The starting design is a 117-residue nanobody that sits against the helices of its target, acylphosphatase. CDR2 supplies much of the contact, helped by CDR1, CDR3 and a framework leucine. Every structure and outcome here is computed, and nothing is measured.

The target sequence: MIARHVFVSGRVQGVFFRDWTVETARALGLTGWVRNLSDGRVEVVAQGDENAMNRLLEKCREGSEAARVDKLDVSPAEPQDFTSFERAATA

The starting nanobody, numbered sequentially along its chain: EVQLVESGGGLVQPGRSLTLSCAASGSSFSGDLMGWYRQAPGKQRELVAAIIDDLINYADSVKGRFTISRDNAKNSIYLQMNSLRPEDTALYYCARYDSTKTQRPYWGQGTQVTVSS

This is the structural model for those sequences.
Amino acid sequence: MIARHVFVSGRVQGVFFRDWTVETARALGLTGWVRNLSDGRVEVVAQGDENAMNRLLEKCREGSEAARVDKLDVSPAEPQDFTSFERAATA
Amino acid sequence: EVQLVESGGGLVQPGRSLTLSCAASGSSFSGDLMGWYRQAPGKQRELVAAIIDDLINYADSVKGRFTISRDNAKNSIYLQMNSLRPEDTALYYCARYDSTKTQRPYWGQGTQVTVSS
């Protein structure tokens, strides 16, 4: 069980990135949340299996045709009592 | 265009087994996130099992009873469902996240599984 705090910079808002993150994290068995930030970034807090986490972060770095990821700032975090992975309100 | 075709559903008695298949048309799904989801009447669609490369995740409700597998040569995934229960009754969908082009999953039409005496 590991936890990570992630900031995603680039063309990542308005391009389906949060919905993709929710679906991918849930499929990988990760818990936590994702939200847009008013400065244009996306913020992710995720926890779960280390291999699943690494796979999520790898997919985030790749982006998609719609989402261009310029930077992924990843920090360790303390595990919390999350039971699901959800979209959170824009901050 | 990517299409997913599920098969193998049916009516079975509690305690029996079924194997679902999902064949993907078009390009190889090697490297894609693939999964089985189900939706019972009046409920939201829920994850059953997912596979990406060597990583597999199961919903708690099916862990130990269901097994997901993948055959890249046949561009197919399977769901072996053992010890079926009435609460497993649902329309089962295959999903594919194309790692190269789109963030939204492709969905199949679904195959019905009904567990009843």

Each mutant is built on and compared with the best design so far, called the template.

Does T100R enhance binding? The binder's Thr100, in CDR3, only grazes target Glu65. Yes, predicted binding improves, and this mutant becomes the template. Arg100 merely brushes target Ser64 and Glu65, so the benefit may come from placing positive charge near an acidic stretch.

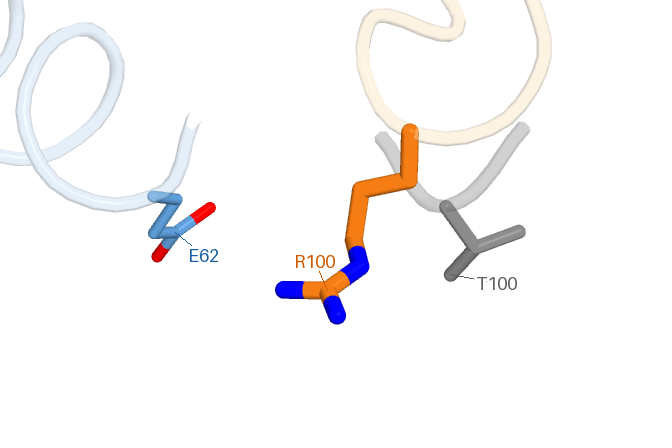
T100R beside target Glu62, with the old side chain gray, the new one orange and target residues blue. Each close-up shows one of several predicted models, with close polar atoms joined by dashes; the text counts only contacts that most of the models share.

Does L55V+Y97I gain or lose affinity? Leu55 in CDR2 rests on target Asn51 and Arg55, and Tyr97 in CDR3 on target Glu23. It gains predicted affinity, and both swaps are kept. Val55 meets target Asn51 and Ala52, while Ile97 stays on Glu23. Smaller branched side chains may fit more easily, though this pair cannot apportion the credit.

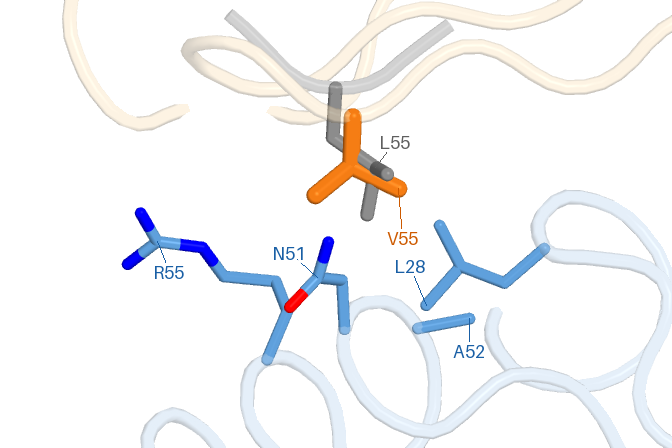
L55V with target Leu28, Asn51, Ala52 and Arg55.

How does N57T bind compared with the template? Asn57 in CDR2 hydrogen-bonds to the backbone of target Ala27 and leans on Leu28. The mutant is predicted to bind far more weakly and is dropped. Thr57 keeps the hydrogen bond but loses Leu28, and neighbouring contacts rearrange. Its shorter, branched shape probably fits this spot poorly.

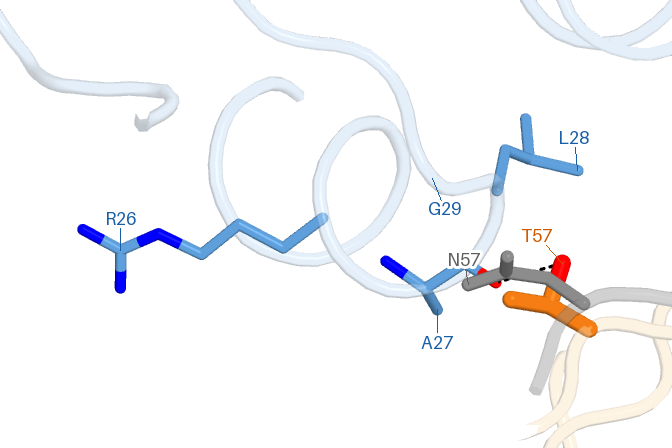
N57T with target Arg26, Ala27, Leu28 and Gly29.

Does R100K favour or disfavour binding? In the current template, binder Arg100 makes a backbone-to-backbone hydrogen bond with target Glu65. The swap favours modelled binding and is carried forward. Lys100 keeps that bond, and binder Asp53 now lies near the like-charged target Glu58. These contacts do not explain the gain.

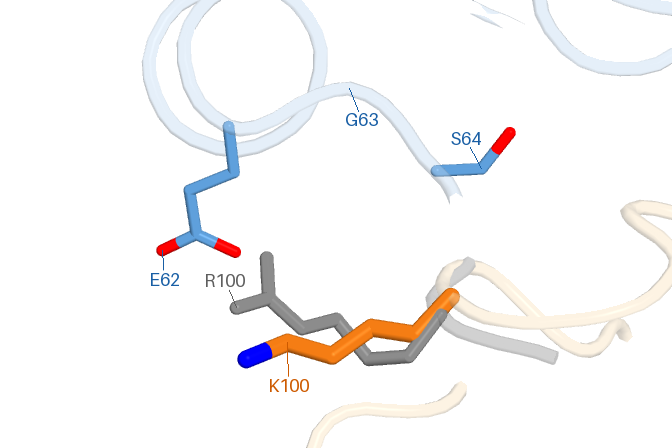
R100K with target Glu62, Gly63 and Ser64.

Does A50V strengthen binding? Ala50 in CDR2 sits against target Ala27. No, predicted binding falls, so alanine stays. Val50 still touches Ala27, but binder Leu33 loses target Leu28, suggesting that the extra bulk disturbs a close fit.

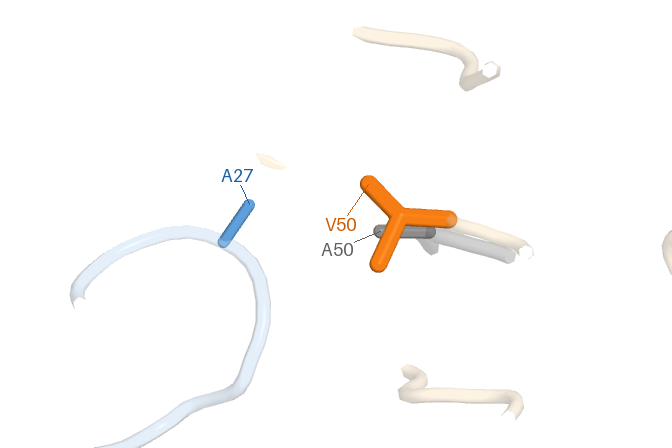
A50V with target Ala27.

Does S99I raise or lower affinity? Ser99 in CDR3 lies against target Trp20. Computed affinity drops, and the template stands. Ile99 still meets Trp20, but binder Gln103 loses its packing against target Trp20 and Ser64, and binder Arg104 leaves target Phe16. The larger side chain may displace the rest of the loop.

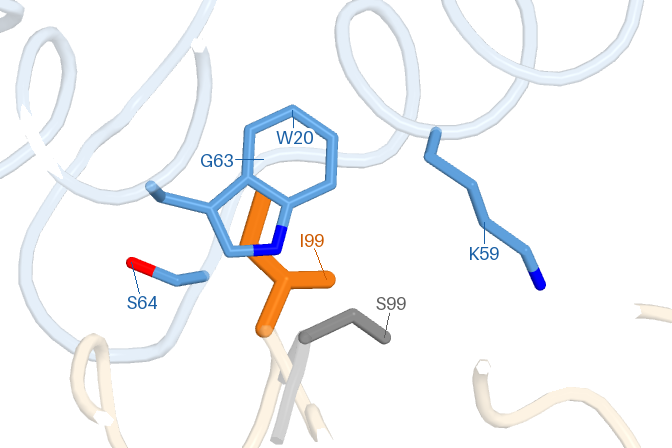
S99I with target Trp20, Lys59, Gly63 and Ser64.

How does I52Y+K100Y compare with the template? Ile52 in CDR2 contacts target Arg55 and Lys59, while binder Lys100 has its backbone bond to target Glu65. Predicted binding is much weaker, and neither swap is kept. Tyr52 adds target Leu28 and a hydrogen bond to Glu58, and Tyr100 spreads over target Glu62, Gly63 and Ser64. Crowding or the lost positive charge may outweigh these extra contacts, but the two effects cannot be separated.

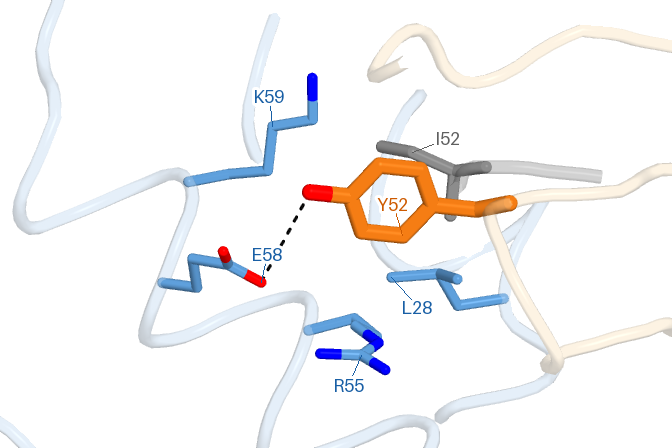
I52Y with target Leu28, Arg55, Glu58 and Lys59.

Does K101G+Q103G help or hinder binding? In CDR3, Lys101 rests on target Glu65, while Gln103 touches target Trp20 and hydrogen-bonds to Ser64. The pair hinders modelled binding and is set aside. Gly101 has no lasting contact, and Gly103 only skims Trp20. Lost packing and a floppier loop are both plausible costs.

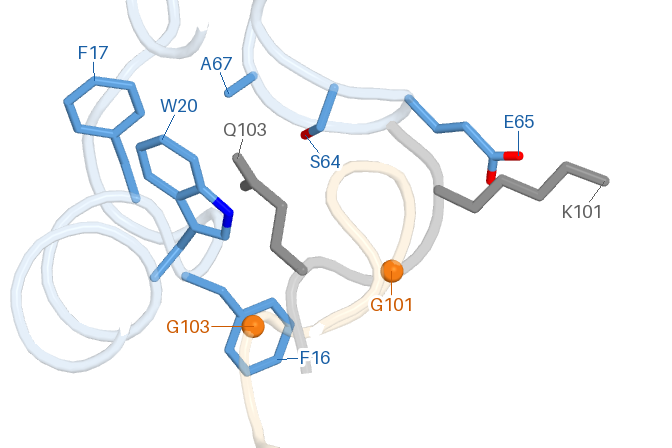
K101G+Q103G with target Phe16, Phe17, Trp20, Ser64, Glu65 and Ala67.

Does T102Y enhance binding? Thr102 in CDR3 makes only glancing contact with target Phe16. No, predicted binding is about the same, and threonine remains. Tyr102 hardly reaches target Trp20. Binder Pro105 picks up target Glu23, while binder Gln103 and Arg104 lose target Ser64 and Phe16 respectively, so the changes may cancel.

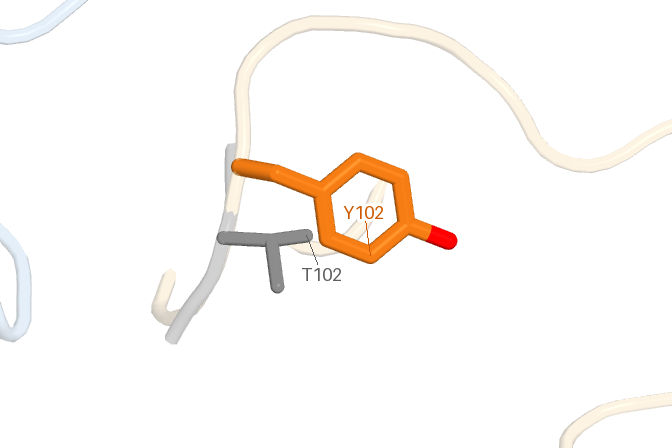
T102Y, with no target residue near enough to be drawn.

Does I52L gain or lose affinity? Binder Ile52 lies against target Arg55 and Lys59. It gains predicted affinity, and leucine joins the template. Leu52 settles against target Leu28 and Lys59, although binder Asp53 loses its salt bridge to target Arg55. Moving the branch one carbon outward probably improves the fit without adding bulk.

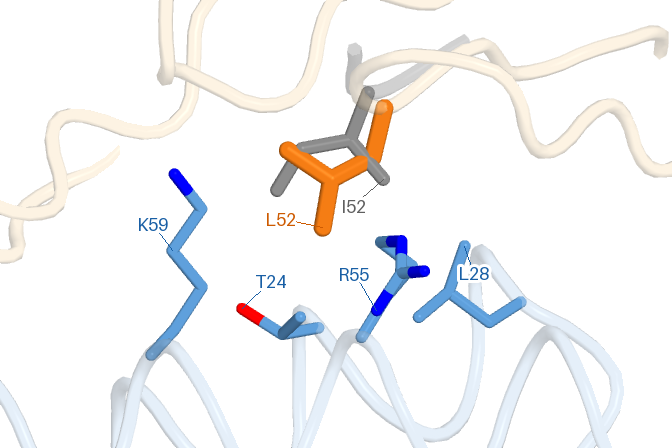
I52L with target Thr24, Leu28, Arg55 and Lys59.

How tightly does N57M+I97L bind relative to the template? Binder Asn57 holds the backbone of target Ala27 and touches Leu28, while binder Ile97 meets target Glu23. Computed binding is far weaker, and both swaps are discarded. Met57 touches Ala27 and Leu28 without the hydrogen bond, and Leu97 only brushes target Trp20, Thr24 and Ala27. Either the missing bond or the looser packing could be responsible.

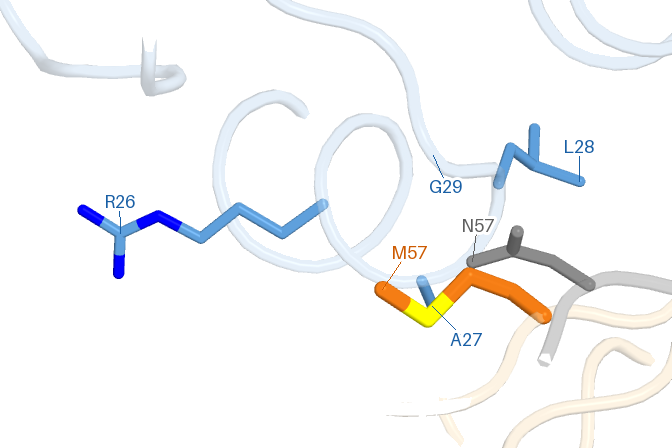
N57M with target Arg26, Ala27, Leu28 and Gly29.

Does I97Y favour or disfavour binding? Binder Ile97 rests on target Glu23. Restoring tyrosine disfavours predicted binding, so isoleucine stays. Tyr97 also meets Glu23, but binder Leu33 loses target Leu28, and binder Asp53 loses a salt bridge to target Lys59. The ring may alter how the binder seats, which suggests that Y97I contributed to the earlier paired gain.

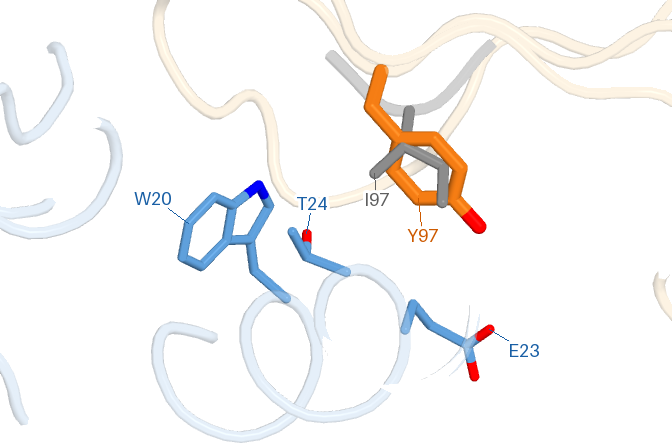
I97Y with target Trp20, Glu23 and Thr24.

Does A50W improve binding? Binder Ala50 touches just target Ala27. No, modelled binding falls sharply, and the template is unchanged. Trp50 hydrogen-bonds to the backbone of target Leu28 and reaches target Ala52 and Arg55, but the whole nanobody shifts. Binder Gly31 loses its backbone hydrogen bond to target Lys59, and framework Leu47 leaves target Ala27. As with valine, there seems to be too little room.

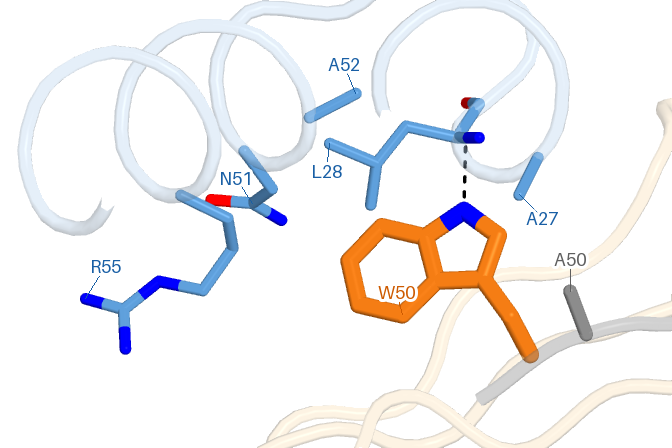
A50W with target Ala27, Leu28, Asn51, Ala52 and Arg55.

Does L52F raise or lower affinity? Binder Leu52 contacts target Leu28 and Lys59. Predicted affinity declines, so leucine is retained. Phe52 keeps both contacts and adds target Arg55, but the salt bridge from binder Asp53 to Lys59 disappears. Both aromatic swaps here reach Leu28, so leucine's advantage probably lies in its size and shape.

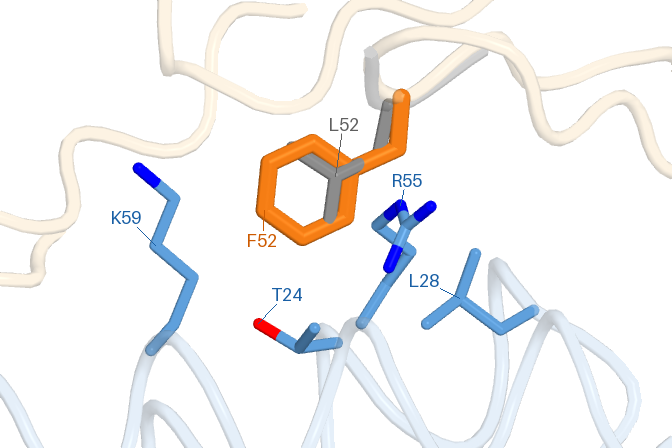
L52F with target Thr24, Leu28, Arg55 and Lys59.

How does K100R+P105M bind compared with the template? In CDR3, Lys100 now forms a salt bridge with target Glu62 alongside its backbone bond to Glu65, while Pro105 has no stable contact. The mutant is predicted to bind more tightly and becomes the template. Arg100 keeps both interactions, lies against Glu62 and hydrogen-bonds to the backbone of target Gly63, while Met105 reaches target Glu23. Either could help, and since lysine earlier outperformed arginine, Arg100 cannot simply take the credit.

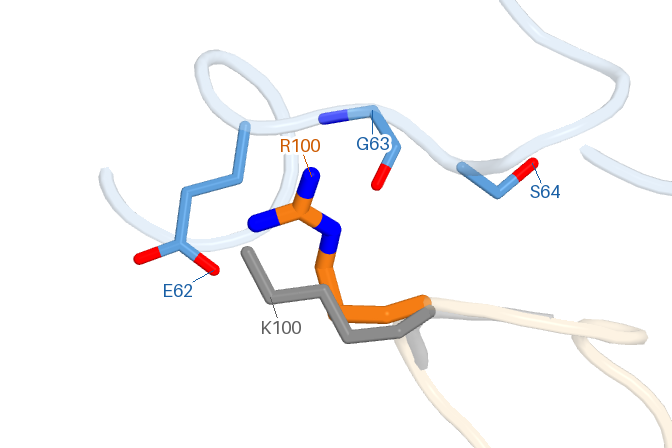
K100R with target Glu62, Gly63 and Ser64.

Does D54W help or hinder binding? Asp54 in CDR2 forms a salt bridge with target Arg55. It does neither appreciably in the prediction, and aspartate stays. Trp54 lies against Arg55, and binder Asp53 is no longer close to target Glu58. New packing and reduced repulsion may offset the lost salt bridge.

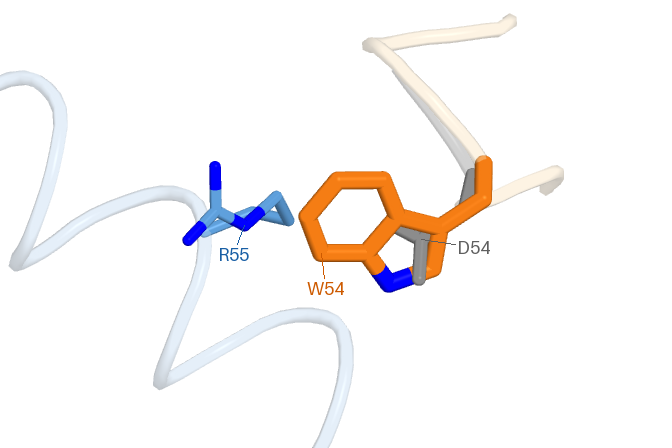
D54W with target Arg55.

The best design overall carries I52L+L55V+Y97I+T100R+P105M. It is predicted to bind far better than the start, with a confidently modelled interface.

Its sequence: EVQLVESGGGLVQPGRSLTLSCAASGSSFSGDLMGWYRQAPGKQRELVAAILDDVINYADSVKGRFTISRDNAKNSIYLQMNSLRPEDTALYYCARIDSRKTQRMYWGQGTQVTVSS

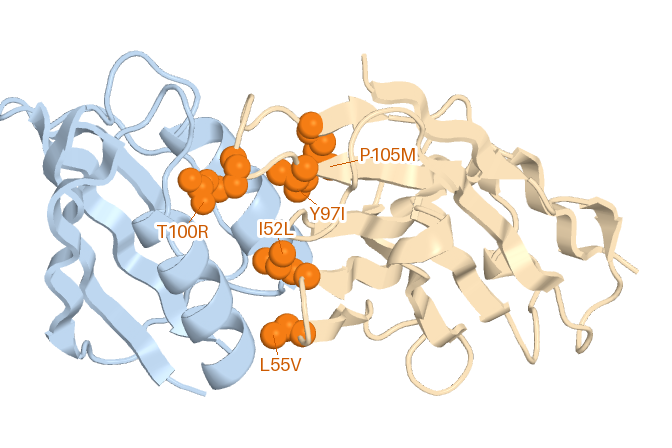
The final complex, with the target pale blue, the binder pale orange and side chains that differ from the start as orange spheres.

For this target, the predictions favour a close fit around its Ala27 and Leu28, provided by binder Leu33, Leu47, a small Ala50 and a hydrogen-bonding Asn57. They prefer moderate aliphatic side chains nearby: leucine at binder position 52, isoleucine at 97 and, on paired evidence only, valine at 55 and methionine at 105.

Around that core, the favoured design matches charges. Binder Asp53 and Asp54 face target Lys59 and Arg55, though position 54 also tolerates tryptophan, and a basic residue at binder position 100 faces target Glu62. Binder Lys101 and Gln103 cover target Glu65, Ser64 and Trp20.

The predictions argue against enlarging binder positions 50 or 99, placing rings at 52 or 97, replacing Asn57, or stripping 101 and 103 to glycine together. Extra contacts alone are a poor guide here, as several mutants that add them have weaker predicted binding.